# Fitting a minibinder to the mixed surface of YgiN

A protein surface that mixes greasy and charged side chains poses an awkward problem. Covering the hydrophobic groups is rewarding, but pulling water away from the neighboring charges is costly unless they get new partners. The site considered here, on the quinol monooxygenase YgiN from Celerinatantimonas, was such a surface, with leucines and valines lying among lysine, arginine and glutamates.

The target sequence: MLLAPNDTIRVIALAHAKEGQRDALKQAFIQIIDKVRQEDGCLGYQFHVDQSDPNQFLMDEIWRDQAALDKHGQTDYFLNLVKTIEPLLAEPLLVRVFSPIY

The starting minibinder, 92 residues long: SALRRRLRRLYKGYYSPSLQSMLLRRVAEGGRAEELAEELARARSDEEVERIVRRYARRYLAGLSPDDRETATRIFIRHVKYAKRLEARAAQ

Predicted structure:
Amino acid sequence: MLLAPNDTIRVIALAHAKEGQRDALKQAFIQIIDKVRQEDGCLGYQFHVDQSDPNQFLMDEIWRDQAALDKHGQTDYFLNLVKTIEPLLAEPLLVRVFSPIY
Amino acid sequence: SALRRRLRRLYKGYYSPSLQSMLLRRVAEGGRAEELAEELARARSDEEVERIVRRYARRYLAGLSPDDRETATRIFIRHVKYAKRLEARAAQ
């Protein structure tokens, strides 16, 4: 399905677990997925694991606009996720934000 | 510097007002991002990095709860240490 060029925002977040922490990191993200998907401005939120590295995860997110993404970042469950995963990460969380161009 | 560019890249366009980017954004809004980056570039130990970051956090994160301030501080310290490691390896 092709998303039309507009104000939508795609976010790619890469989370790399410390050795021995992959299940904890995975569960922390899974616990909020339903809540995130129910946010009015969430158009997509899908959790992936790297086919070659079982400790590497990716969240693929689509938000209606910048205001929707900003509101998401203020939710209690997202702020709690940030606190929970910080000690589980092998390296800093990498987040990139994209605008559609075609 | 590479450190300054990497810090901006990690936080530019990021969740606002996310704890992950809050310190750097507030320092930048206060016009002190270049000064912070220069101090961090000159830091020669992890202890010095922590001291510098906590000094800025006292000023720029004062309005947060103690728990949120500590989380934002620790996240930023971790990003700085990581960026400095990458910078040191690139210089070899």

A script chose the substitutions and made each mutant from the best design so far, called the template. All structures here were computed models of the complex, and all binding outcomes were predictions drawn from them, not measurements.

## 1. L10I/Y82E

In the L10I/Y82E mutant, predicted recognition of the target was poorer than in the starting design. Binder L10, in helix 1, had no consistent target contact, whereas Y82, in helix 5, lay against target E91 and P92 and hydrogen-bonded to E91. The mutant could not be placed reliably. Putting an acid beside E91 was the likelier culprit, though the substitutions were not separated.

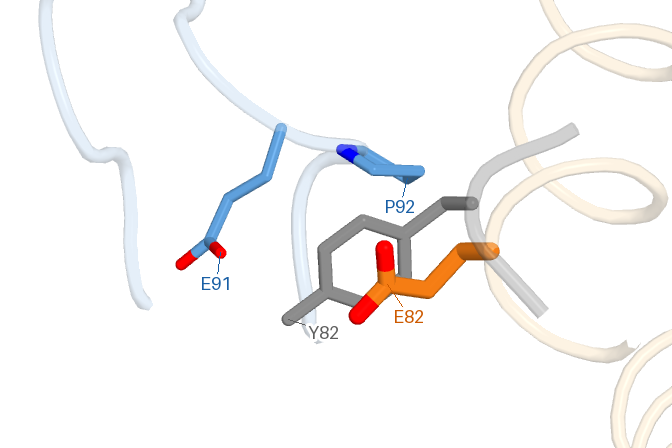
Y82E, with the old side chain in gray, the new one in orange, and target E91 and P92 in blue. Only one of the repeated predictions is pictured each time, with dashes for its possible hydrogen bonds; the discussion ignores those that don't recur across predictions.

## 2. D67Y

With D67Y applied, predicted binding was reduced. Binder D67, in helix 5, had formed a salt bridge with target K83. The mutant had no dependable binding mode, plausibly because a bulky, neutral ring could not replace that charge pairing.

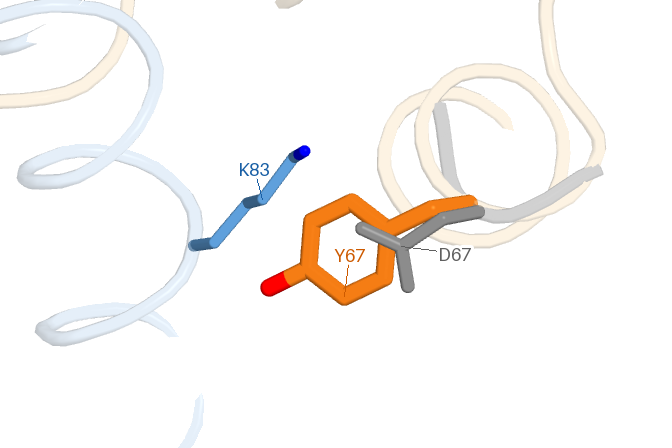
D67Y laid onto the template's pose, beside target K83.

## 3. Y82K

Y82K, when placed in the template, seemed unfavorable to modelled binding, and no convincing complex emerged. Lysine could in principle have paired with target E91, so the result suggested that charge was no substitute for a tyrosine ring resting on E91 and P92.

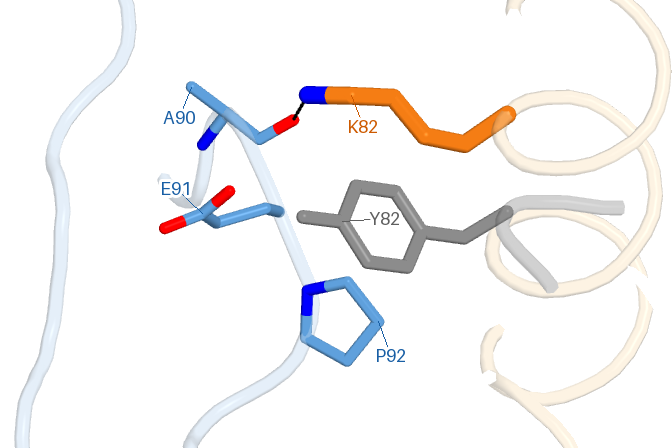
Y82K beside target A90, E91 and P92.

## 4. D67G/T71I

In silico, D67G/T71I lowered affinity. Both helix 5 residues had engaged target K83, D67 through its charge and T71 through packing, and the mutant's position was uncertain. Glycine removes the carboxylate and tends to loosen helices, which may explain the loss, although T71I could have contributed.

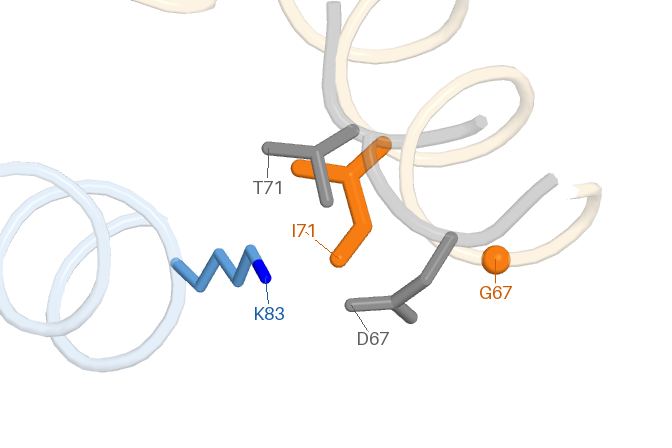
D67G and T71I beside target K83.

## 5. L19Y/R78M

L19Y/R78M was predicted to be a better binder, and it became the template. In helix 2, L19 had touched only target K83, while Y19 spread across L79, V82 and K83 and hydrogen-bonded to K83.

In helix 5, R78 had made a salt bridge to target E86, hydrogen bonds to the backbone of E86 and L89, and contact with L89 and P92, but it also sat near the like charge of target K18. M78 simply rested on P92, and binder R74 took over the bridge to E86. Binder Y14 and Y15 also gained contact with target V97 and V95, respectively. Broader packing, relief of repulsion, or both could have produced the gain.

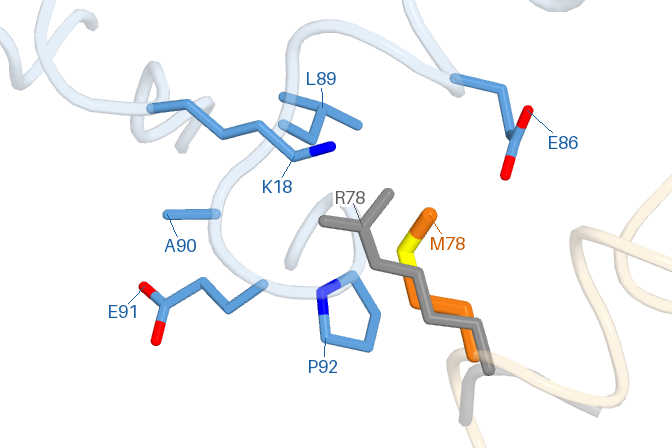
R78M among target K18, E86, L89, A90, E91 and P92.

## 6. Y14L

For Y14L, the computed binding outlook was neutral, and the template stayed. In the binder's loop, Y14 had leaned on target V97, whereas L14 only grazed L69 and V97. The hydrogen bond from binder Y82 to target E91 also disappeared, so neither that bond nor the ring at position 14 appeared essential.

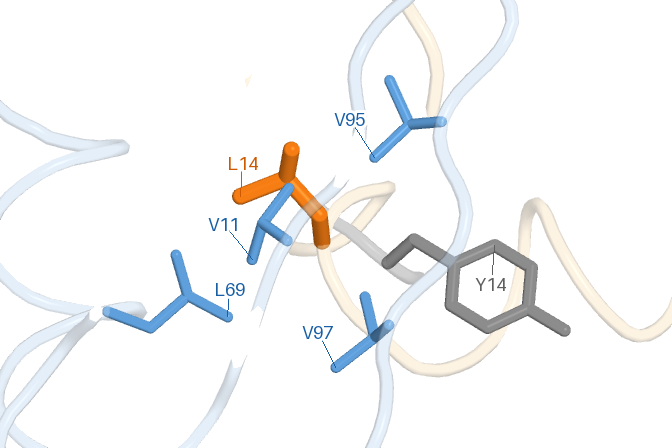
Y14L near target V11, L69, V95 and V97.

## 7. Y19R

In the Y19R mutant, predicted recognition was far poorer than in the template, with no trustworthy placement on the target. Binder Y19 had covered target L79, V82 and K83. Arginine probably suffered twice, giving up the flat aromatic surface and bringing a positive charge toward K83.

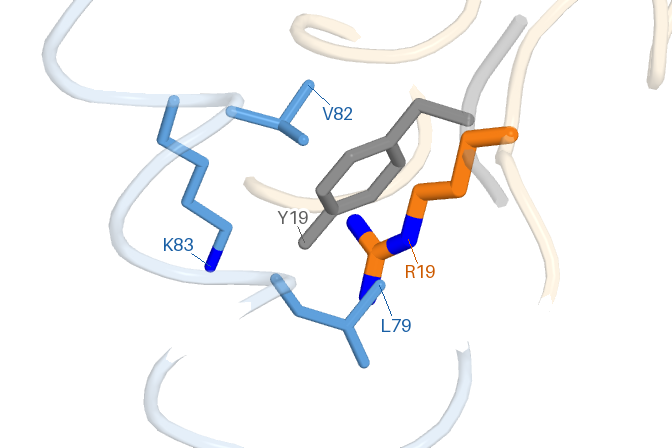
Y19R laid onto the template's pose, beside target L79, V82 and K83.

## 8. Y15N/Y19F

With Y15N/Y19F applied, modelled binding was roughly maintained, and the template was unchanged. Loop residue Y15 had contacted target L69, F78 and V95 and hydrogen-bonded to E61. N15 merely brushed target Q66, and binder P17 lost touch with target Q74. F19 still lay on target V82 and K83, without the hydrogen bond or the L79 contact. Unless the substitutions offset each other, Y15 was dispensable and the ring at position 19 mattered more than its hydroxyl.

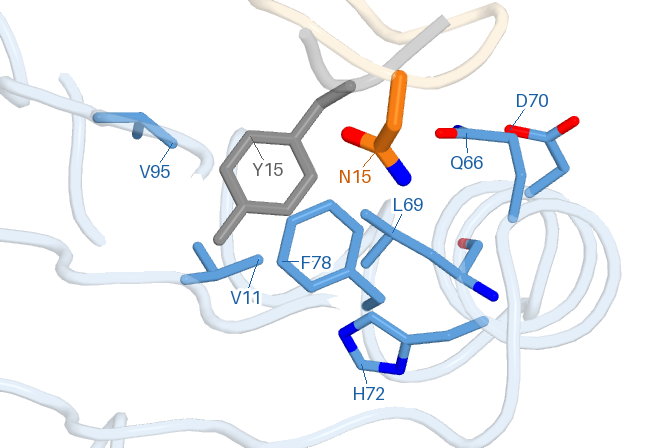
Y15N among target residues including Q66, L69, F78 and V95.

## 9. Q20D/T71I

Q20D/T71I appeared unfavorable to predicted binding. In helix 2, Q20 had only skimmed target L93, and D20 found no regular partner. I71 sat against target K83 as threonine had, while binder Y14 lost its contact with target V97. These small changes did not clearly explain the result.

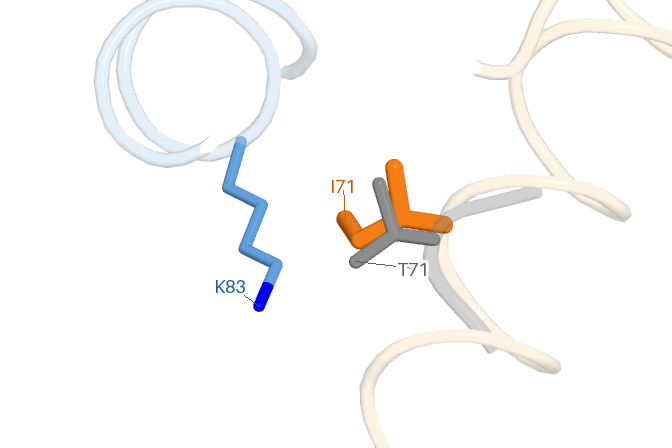
T71I beside target K83.

## 10. R6I/R85W

In silico, R6I/R85W sharply lowered affinity, and the complex could not be modelled with confidence. Binder R6, in helix 1, and R85, in helix 5, had made only glancing contact with target P92 and A90, respectively. Such light contacts did not account for so large a loss.

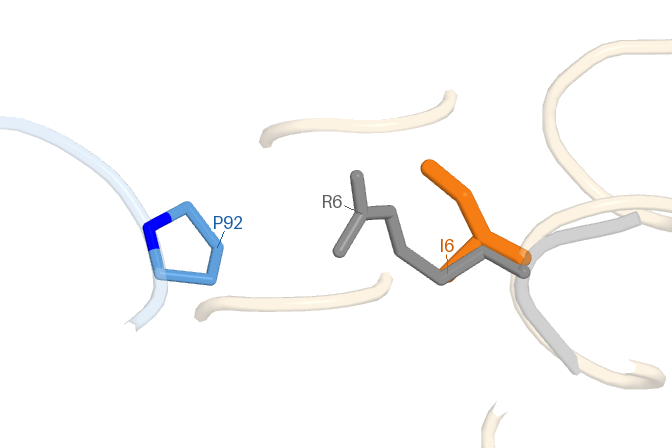
R6I near target P92.

## 11. Y19Q/Y82L

Y19Q/Y82L was predicted to be a much worse binder, with no well-defined pose. It removed both the ring covering target L79, V82 and K83 and the ring over target E91 and P92. Their shares could not be separated, but the result agreed with Y19R and Y82K in suggesting that these positions favored aromatic side chains.

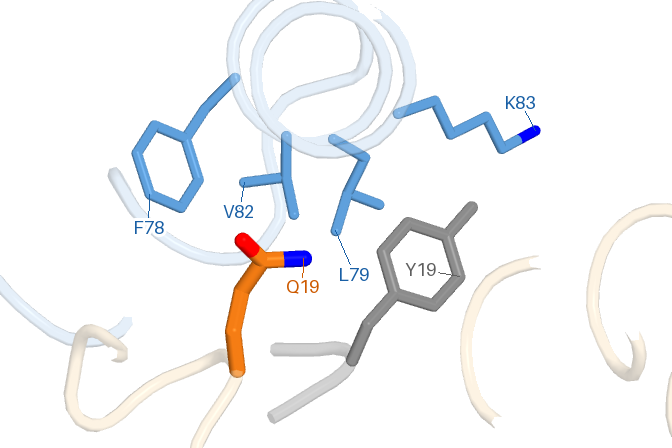
Y19Q laid onto the template's pose, near target F78, L79, V82 and K83.

## 12. P17Y

For P17Y, the computed binding outlook was positive, and the substitution was carried forward. The loop proline had touched only target Q74, whereas tyrosine extended over D70, G73 and Q74. A glycine such as G73 leaves an opening on a helix surface where a ring can lie flat. That extra coverage apparently outweighed the lost contact between binder Y15 and target L69, although removing proline may also have freed the loop.

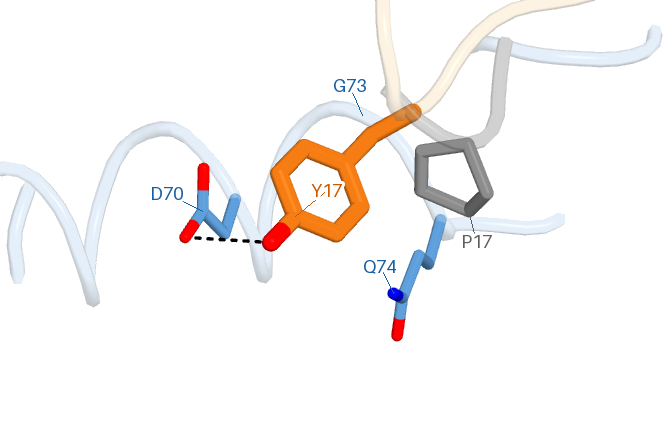
P17Y beside target D70, G73 and Q74.

## 13. A2P/R6E

In the A2P/R6E mutant, predicted recognition was improved, and both helix 1 substitutions joined the template. Position 2 made no persistent target contact before or after, and E6 gave up the faint touch of R6 on target P92. Elsewhere, binder Y15 gained contact with target F78, and binder Y82 reached target L94 while losing its hydrogen bond to E91. Less positive charge near target R96 might have helped, but direct contacts did not explain the gain.

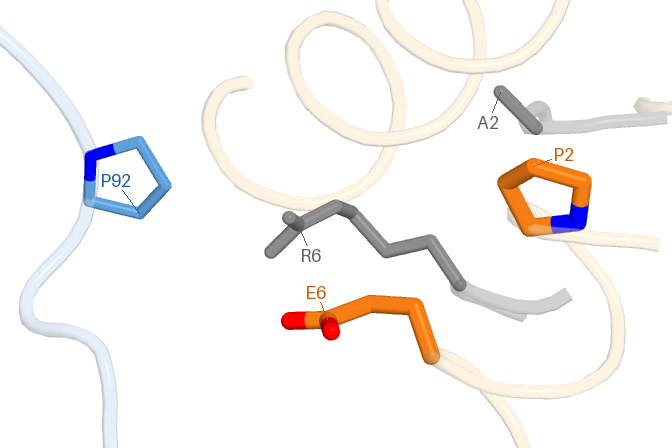
A2P and R6E, shown with target P92.

## 14. S18D/D68A

With S18D/D68A applied, expected binding was greatly reduced. Loop residue S18 had rested on target F78, and D68, in helix 5, had formed a salt bridge with target K83. Neither replacement held a contact, and binder Y15, Y19 and Y82 lost their packing against target V95, K83 and L94, respectively. An acid beside a hydrophobic patch and a missing partner for K83 were both plausible causes.

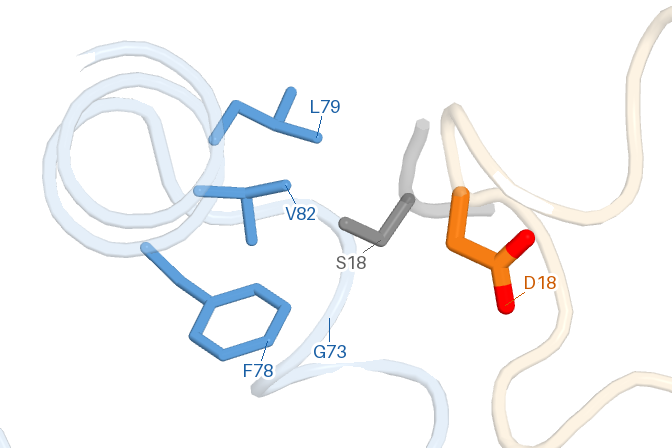
S18D near target G73, F78, L79 and V82.

## 15. G13N/G30A

G13N/G30A seemed inconsequential for modelled binding and was not retained. In the loop, G13 had lightly touched target Q66 and D70, and N13 touched V97 just as lightly. Position 30, in helix 2, had no lasting target contact in either form.

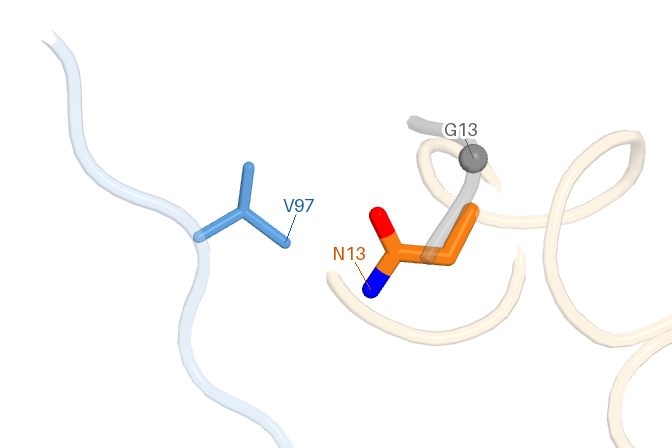
G13N near target V97.

## 16. R9D/S18F

In silico, R9D/S18F lowered affinity. Binder R9, in helix 1, had lain against target R96 despite their like charges, and D9 lost that contact without forming a salt bridge. F18 met target L79, whereas serine had met F78. Binder Y17 also came away from target Q74, and binder M78 from target E86 and E91. Lost arginine packing or excess bulk at position 18 could have been responsible.

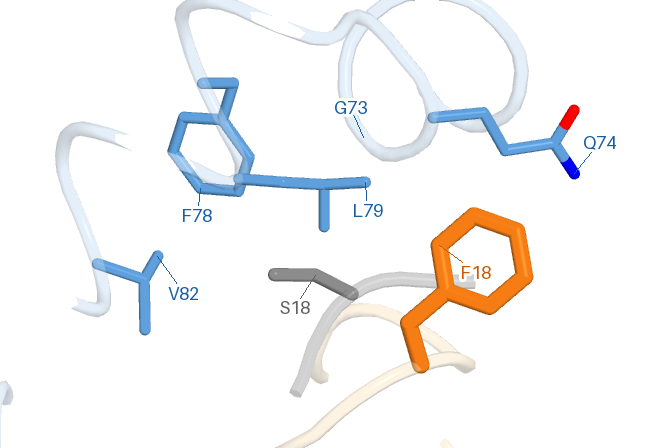
S18F among target G73, Q74, F78, L79 and V82.

## 17. G13N/I75M

G13N/I75M was predicted to be a far better binder, and it became the template. In helix 5, I75 had contacted target E86, while the longer, unbranched M75 reached V82 as well. Binder N13 now settled against target V97, replacing glycine's faint contacts with Q66 and D70.

The whole binder shifted. Its E6 formed a salt bridge with target R96, its Y14 left target V95, and its Y15 moved from target F78 and V95 to D70 and Q74. Because G13N had been neutral alongside G30A, I75M was the likelier driver, but it was never tested alone and the two may have cooperated.

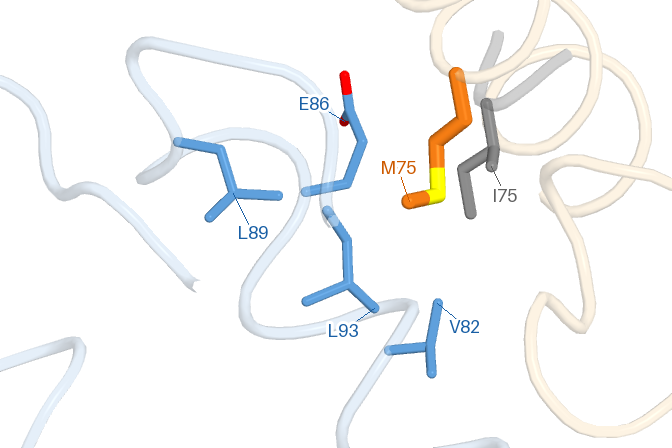
I75M among target V82, E86, L89 and L93.

## What this target wanted from a binder

The best design combined A2P/R6E/G13N/P17Y/L19Y/I75M/R78M. It was predicted to bind far better than the starting design, and its interface was modelled with confidence.

The final sequence: SPLRRELRRLYKNYYSYSYQSMLLRRVAEGGRAEELAEELARARSDEEVERIVRRYARRYLAGLSPDDRETATRMFIMHVKYAKRLEARAAQ

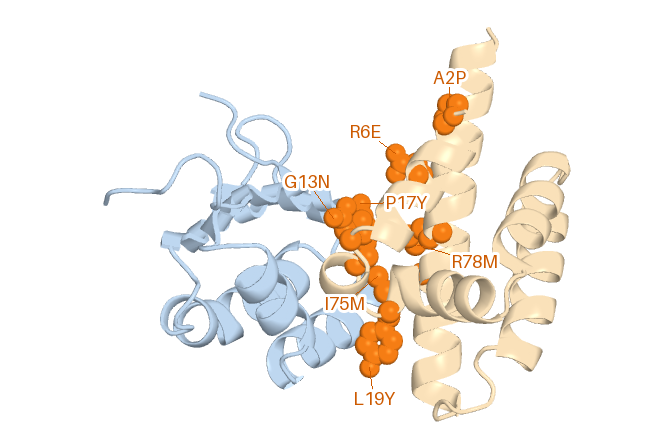
The final complex, with the target in pale blue, the binder in pale orange, and side chains that differ from the start as orange spheres.

The predictions favored aromatic rings at binder positions 17, 19 and 82. Y19 covered target L79, V82 and K83, where phenylalanine also seemed tolerable, and Y82 covered target P92 and L94. Y17 had first lain on a target helix, but in the final pose it rested on strand residues L94 and V95 and hydrogen-bonded to the V95 backbone and to R96.

Along helix 5, the favored design placed flexible methionines at 75, over target V82 and E86, and at 78, over target E91 and P92, although each arrived with another substitution. Complementary charges accompanied this packing: binder D67 and D68 paired with target K83, binder E6 with target R96, and binder R85 with target E91.

The models disfavored replacing the rings at 19 and 82 with charged side chains, and every mutant that removed an acid facing target K83 fared worse. More tentatively, since the evidence came from paired substitutions, they argued for keeping a small, neutral residue at 18 and threonine at 71. Overall, the predictions favored rings and flexible hydrophobic chains spread across the site, with opposite charges kept beside the target's exposed ones.